# Designing a nanobody against a YgiT-type zinc finger protein

The target was a YgiT-type zinc finger protein from Cyanophyceae, possibly a single domain of it.

Target sequence: MLPIDKCVVCNGNLLETNVTEIIKGGGNTATLKVKALVCQNCGERFYHADTIRRFETIKLKLEKQETQDLIPVGQSFEVA

Starting nanobody, numbered sequentially along the chain: EVQLVESGGGLVRAGGSLRLSCAASLRSSGIRFLLAGWFRQDPGKEREFVAAIYSRDGSTSYPDSVKGRFTISKDNARNAVYLQMNNLKPEDTAVYYCAVFVYRLDSSIYIFYWGQGTQVTVSS

The two are predicted to dock like this:
């Protein structure tokens, strides 16, 4: 269904799939699963504008420490 | 942020011509256009590729169903993309959508946008 099945970077084939993205802010890391167009040759990811707006909203929440409605998923450690 | 507005659709008799326009307005700096295109969709069906133009070299691409009849072009000064449709047939009836792929320099992200669509109706 993709109007151009070819990557604008390398001309490889594009596939719409779910990817896991990582958003960092305020010393926190959040992950979420989103749809993207992913080039099967070079791995480049293309996002719909609505997805980018969602990333920006999440980043602002993290920067403001508004994490009470997020689900903790693990621990991070600093290596000394 | 990019906003896309299509225009130029309407009712035309078979064999006629229409020119579609897609104006892109930028709400932020640092956007590089990579590719613009036109797509069409009948009710209940998936969107069909119609035409694309690459910003890098100006090359164009068309499916066989419209090749020789449709021409995509761009006006970089106005951030506009056009679709000239000649020798229209009833099977060209659809909602036509503009789409652009951009690169956002400050975040190194590739983004695509769709327009709202414009109706083209070709009567026999």
């Amino acid at each position: 269904m993709l109007p151009i099945d070819k990557c604008v970077v390398c001309n490889g084939n594009l596939l719409e799939t779910n990817v896991t993205e990582i958003i960092k802010g305020g010393g926190n890391t959040a992950t979420l699963k989103v749809k993207a167009l992913v080039c099967q040759n070079c791995g480049e990811r293309f996002y719909h504008a609505d997805t980018i707006r969602r990333f920006e909203t999440i980043k602002l929440k993290l920067e403001k420490q508004e994490t009470q409605d997020l689900i903790p998923v693990g621990q991070s450690f600093e290596v000394a | 942020e990019v906003q896309l507005v299509e225009s130029g659709g309407g009712l035309v008799r078979a064999g006629g011509s229409l020119r579609l326009s897609c104006a892109a307005s930028l709400r932020s700096s640092g956007i590089r256009f990579l590719l613009a295109g036109w797509f069409r969709q009948d009710p209940g069906k998936e969107r069909e590729f119609v035409a694309a133009i690459y910003s890098r070299d100006g090359s164009t691409s068309y499916p066989d169903s419209v090749k020789g009849r449709f021409t995509i072009s761009k006006d970089n000064a106005r951030n506009a993309v056009y679709l000239q449709m000649n020798n229209l047939k009833p099977e060209d009836t659809a909602v036509y959508y503009c789409a652009v792929f951009v690169y956002r320099l400050d975040s190194s992200i590739y983004i695509f946008y769709w327009g709202q669509g414009t109706q083209v109706t070709v009567s026999s």

Every structure here, and every gain, loss or tie in binding, was a computational estimate rather than a measurement.

## CDR3 along the target's strand

The binder bearing F112I was predicted to stick to the target less well than the starting design, which served as the template. In CDR3, F112 had rested against the target's L37, F46, Y47 and H48, while its backbone hydrogen-bonded to Y47 and A49. The mutant could not be placed reliably on the target. Isoleucine is also hydrophobic, but its short, branched shape was probably a poor substitute for a flat ring.

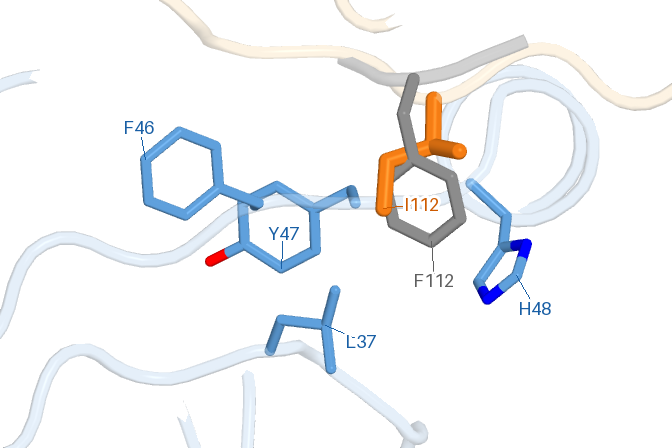
F112I beside target residues L37, F46, Y47 and H48, with the old side chain in gray, the new one in orange and the target's residues in blue. In every panel, a dashed line is a polar contact in that particular model; the text goes by what most predictions agree on, which may be fewer bonds.

Y110H came out as probably a worse binder. The binder's Y110 had lain against target residues V9, E44 and F46, with a backbone hydrogen bond to Y47. Histidine left the binding mode uncertain, perhaps because its smaller, more polar ring covered the valine and phenylalanine less well.

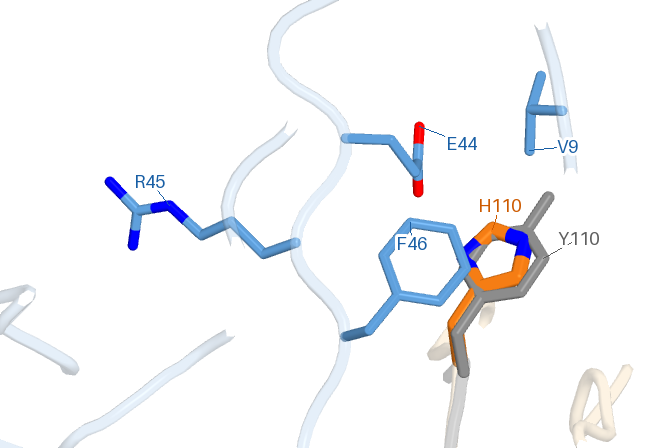
Y110H with the target's V9, E44, R45 and F46.

The predicted grip of the F112L mutant loosened sharply. No dependable pose emerged to replace the phenylalanine's contacts with the target's L37 and F46 through H48. Leucine branches farther from the backbone than isoleucine, so the position of the branch seemed unlikely to be the whole problem.

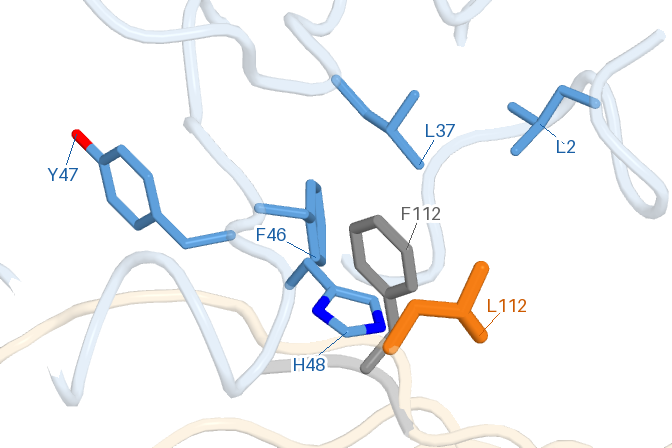
F112L overlaid on the template's pose, near target residues L2, L37, F46, Y47 and H48.

F112M was flagged as probably far looser than the template, and its placement was also unresolved. Methionine is long and flexible enough to adapt to many hydrophobic sites, but it apparently could not mimic a rigid ring beside the target's F46 and H48.

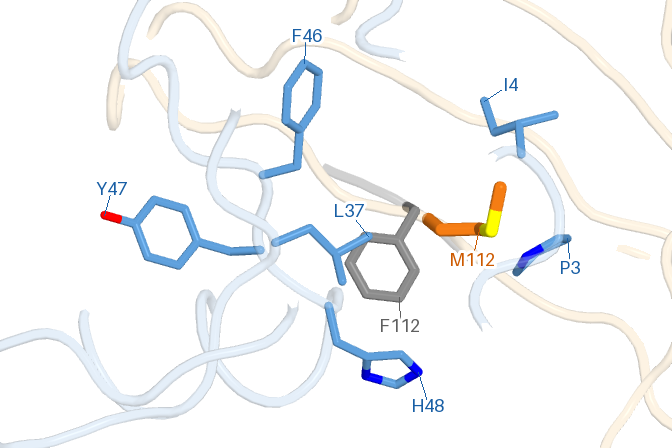
F112M on the template's pose, among the target's P3, I4, L37, F46, Y47 and H48.

With F112A, the binder was expected to stick much less well, and the model found no convincing arrangement. Alanine can still make backbone hydrogen bonds, but leaves only a methyl group to face the target's L37 and F46. Those bonds probably needed side-chain packing to support them. F112 stayed in the template.

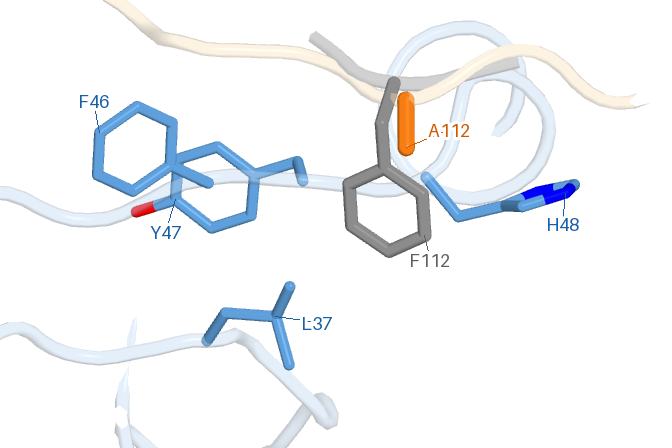
F112A superimposed on the template's pose, with target residues L37, F46, Y47 and H48.

## CDR3 at the helix and strand

I109Y was rated as probably a better binder. The isoleucine in CDR3 had reached only I52 on the target's helix. Tyrosine kept that contact and extended to Y47 on the strand and F55 on the helix. Its broad ring likely covered hydrophobic surface that the shorter side chain had left unused. This mutant became the template.

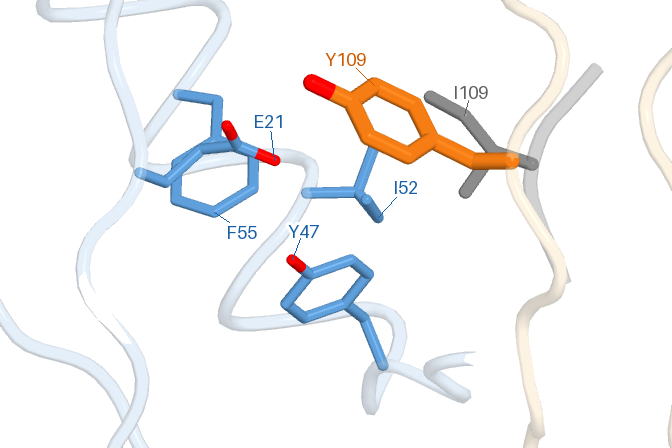
I109Y alongside the target's E21, Y47, I52 and F55.

The modelled grip of the Y110E mutant weakened greatly, and its position on the target became uncertain. The mutation removed the ring that had met the target's V9, E44 and F46. A negative charge would plausibly be unwelcome there, both against the hydrophobic residues and next to E44.

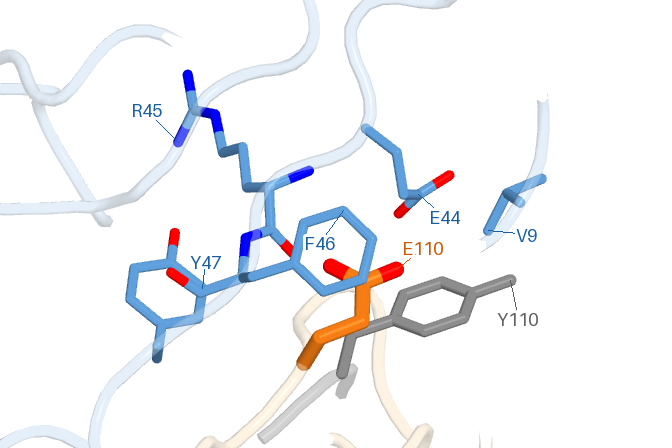
Y110E laid onto the template's pose, near target residues V9, E44, R45, F46 and Y47.

I111K was marked as probably far looser than the template. The binder's I111 had nestled against A49 and I52 on the target's helix, whereas the lysine version had no trustworthy pose. Taking a charged amine out of water to face such nonpolar side chains is costly, which may explain the loss.

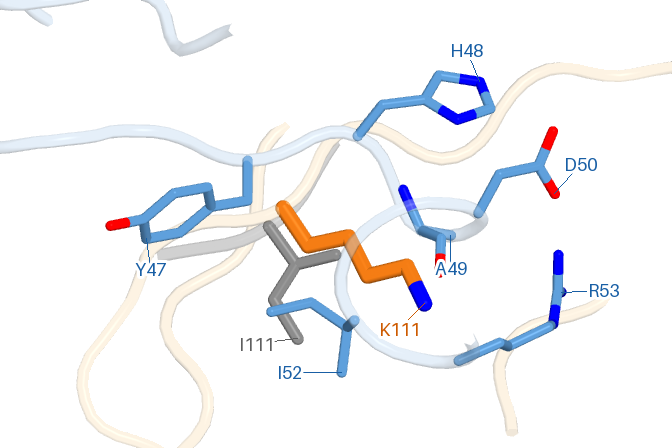
I111K on the template's pose, with the target's Y47 through D50, I52 and R53.

## CDR1 and the target's N-terminal loop

The binder carrying L34Y was predicted to hold the target much more weakly. L34, in CDR1, had touched V8 in the target's loop, and the mutant did not settle into a clear binding mode. Tyrosine may have been too bulky for the space, although the old contact alone could not establish that.

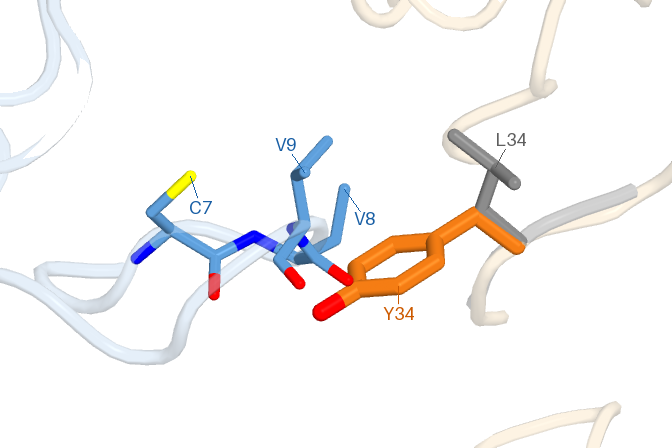
L34Y overlaid on the template's pose, next to target residues C7, V8 and V9.

The double mutant L35E and Y110E registered as probably a far worse binder. In the template, L35 in CDR1 met the target's I4 and V8, and Y110 met V9, E44 and F46. Both mutations introduced a charge at a largely hydrophobic contact, and no reliable complex was found. Since Y110E had already caused a large predicted loss alone, this said little about L35E.

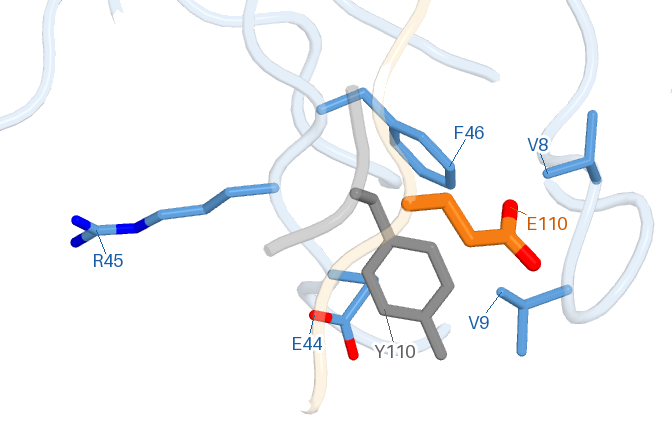
The Y110E mutation of the pair, placed on the template's pose with the target's V8, V9, E44, R45 and F46.

## Across the CDR surface

With I111V and F112Y together, the computed grip tightened. V111 met the target's A49 and I52, as isoleucine had. Y112 kept the phenylalanine's contacts with P3, L37, F46, Y47 and H48, along with the backbone hydrogen bonds to Y47 and A49.

Both changes were conservative: one trimmed a methyl group, and the other added a hydroxyl to the same ring. The unchanged contacts did not explain the gain, and neither mutation could be credited alone. Both entered the template.

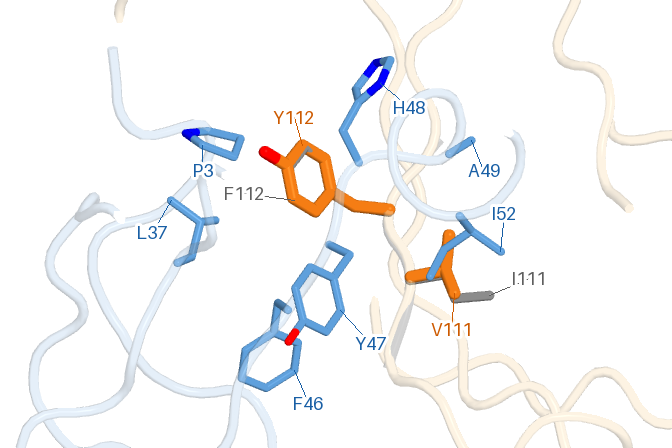
I111V and F112Y among target residues P3, L37, F46 through A49 and I52.

R104I was flagged as probably indistinguishable from the template. R104, in CDR3, had formed a salt bridge with E56 on the target's helix, while isoleucine made no lasting contact. The bridge apparently contributed little, as often happens when water competes for both charges. The template kept R104.

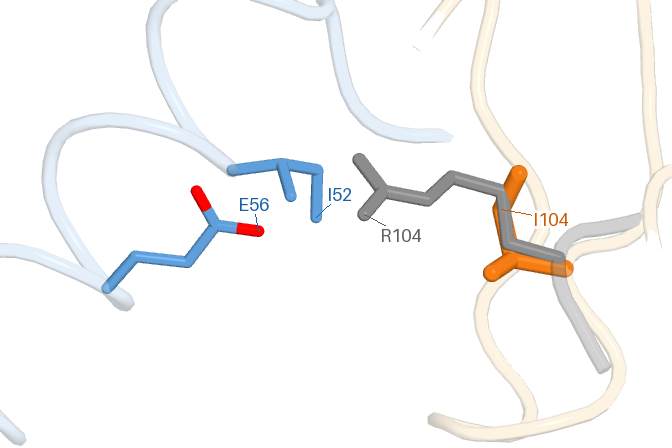
R104I near the target's I52 and E56.

The binder bearing Y54R and Y109T was expected to stick less well than the template. In CDR2, Y54 had only grazed the target's V8 and N11, and arginine gained a hydrogen bond to the backbone of V8. Meanwhile, T109 merely brushed I52, where tyrosine had covered Y47, I52 and F55. Losing that packing was a plausible cause, consistent with the I109Y result, but the two effects were not separated.

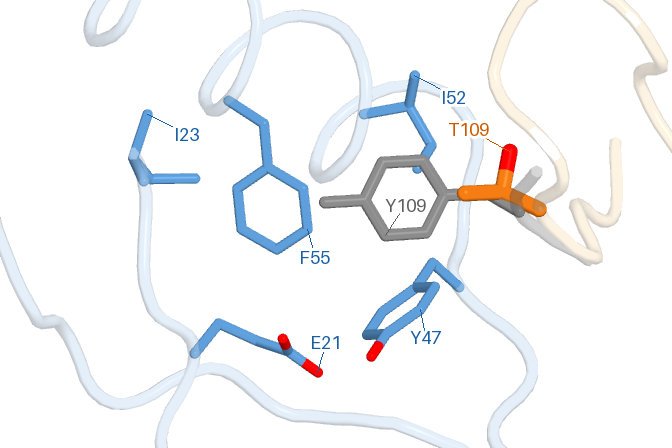
The Y109T mutation of the pair, with target residues E21, I23, Y47, I52 and F55.

Y112W combined with Y113A came out as probably a much worse binder. Y112 had sat among the target's P3, L37 and F46 through H48, and Y113 had leaned on A49. The mutant's placement was too uncertain to assign new contacts. Tryptophan's double ring may have overfilled the site, though removing the neighboring tyrosine could also have contributed.

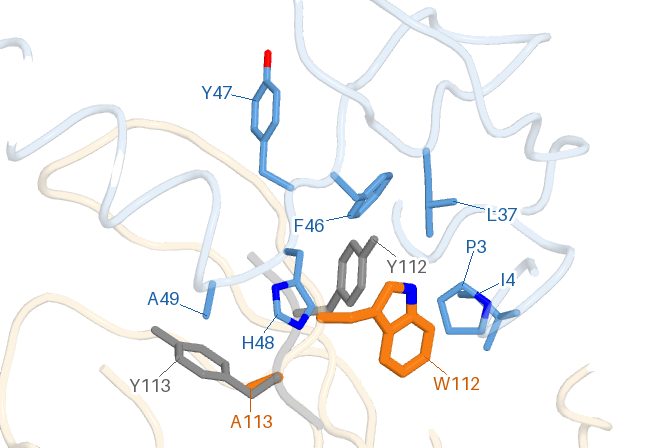
Y112W and Y113A superimposed on the template's pose, with the target's P3, I4, L37 and F46 through A49.

The predicted grip of the F101I mutant strengthened. F101, in CDR3, had contacted the target's P3, I4, V8, L37 and F46. Isoleucine retained I4, V8 and F46 but gave up P3 and L37, and the binder's L35 picked up a contact with I4. The smaller side chain may have let the surrounding hydrophobic residues fit together more comfortably, despite its shorter reach. I101 was carried into the template.

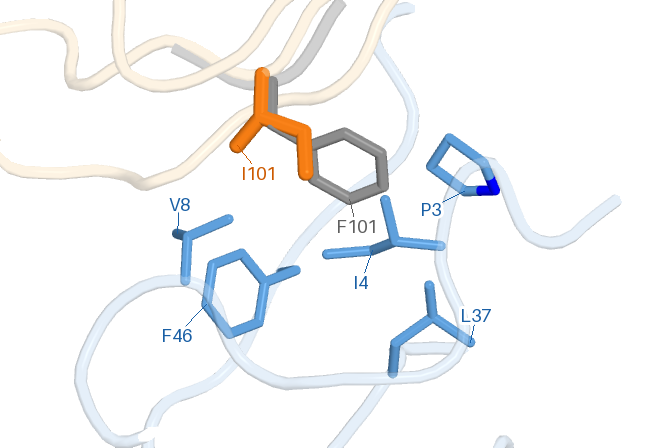
F101I with target residues P3, I4, V8, L37 and F46.

Y110R together with Y112L was marked as probably far looser than the template. The pair removed the ring facing the target's V9, E44 and F46 and the ring facing P3, L37 and F46 through H48. Arginine could in principle pair with E44, but no credible pose supported that idea. Leucine at 112 had fared badly before, so arginine's share of the loss remained unknown.

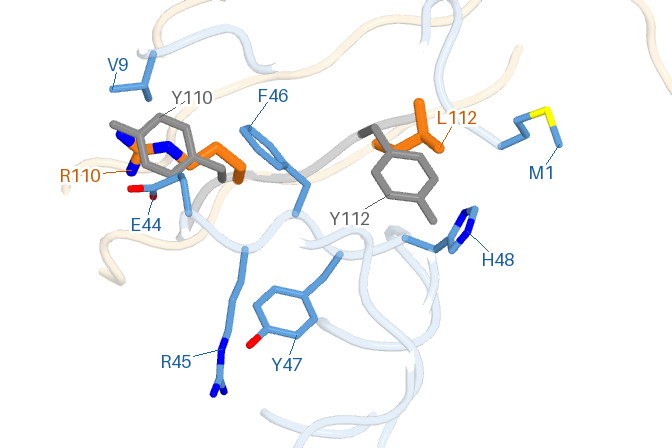
Y110R and Y112L laid onto the template's pose, near the target's M1, V9 and E44 through H48.

## CDR1 and the end of CDR3

The binder with R32E was predicted to stick about as well as the template. Neither arginine nor glutamate at this CDR1 position made a persistent contact with the target, which probably explained why reversing the charge mattered so little. The mutation was not kept.

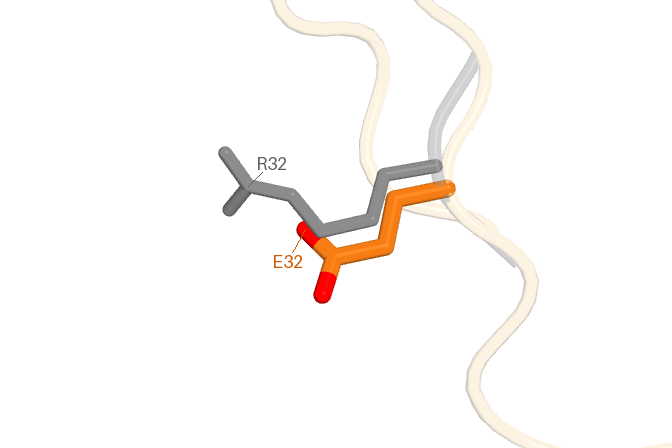
R32E, with no target residue close enough to be drawn.

S28G with Y113D was rated as probably a neutral change. Position 28 in CDR1 had no stable contact with the target before or after. D113 still touched the target's A49, as tyrosine had, and added a hydrogen bond to H48, which the binder's W114 now also contacted. These additions may simply have offset the loss of the ring. The template stayed as it was.

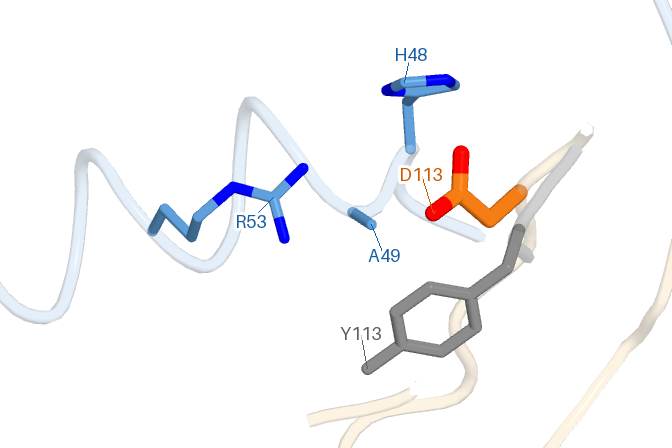
The Y113D mutation of the pair, beside target residues H48, A49 and R53.

## The whole interface

The best design carried F101I, I109Y, I111V and F112Y. It was predicted to bind far better than the starting nanobody, with a confidently modelled interface.

Final sequence: EVQLVESGGGLVRAGGSLRLSCAASLRSSGIRFLLAGWFRQDPGKEREFVAAIYSRDGSTSYPDSVKGRFTISKDNARNAVYLQMNNLKPEDTAVYYCAVIVYRLDSSYYVYYWGQGTQVTVSS

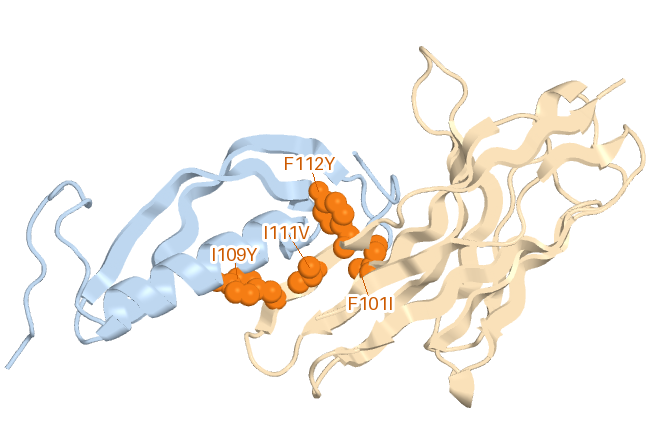
The final complex, with the target in pale blue, the binder in pale orange and the side chains that differ from the start as orange spheres.

The predictions favored a binder whose CDR3 ran along the target's strand, with backbone hydrogen bonds from position 110 to Y47 and from position 112 to Y47 and A49. Around that backbone, they favored tyrosine at 110 against V9, E44 and F46, and phenylalanine or tyrosine at 112 against L37, F46 and H48. Tyrosine at 109 extended the interface over the target's Y47, I52 and F55.

Compact hydrophobic side chains were preferred nearby: valine or isoleucine at 111 against the target's A49 and I52, and isoleucine at 101 against I4, V8 and F46. The binder's L34 and L35 helped cover the N-terminal loop, as did framework residues F39 and W114, which were never varied. The salt bridge from the binder's E1 to the target's R53 also went untested, while the one from R104 to E56 appeared dispensable. Binder positions 28, 32 and 113 looked tolerant of the changes tried.

The predictions argued against aliphatic residues at 112, histidine or glutamate at 110, lysine at 111 and tyrosine at 34. Overall, they favored keeping charges off the hydrophobic patches and matching each side chain's size and shape to its site.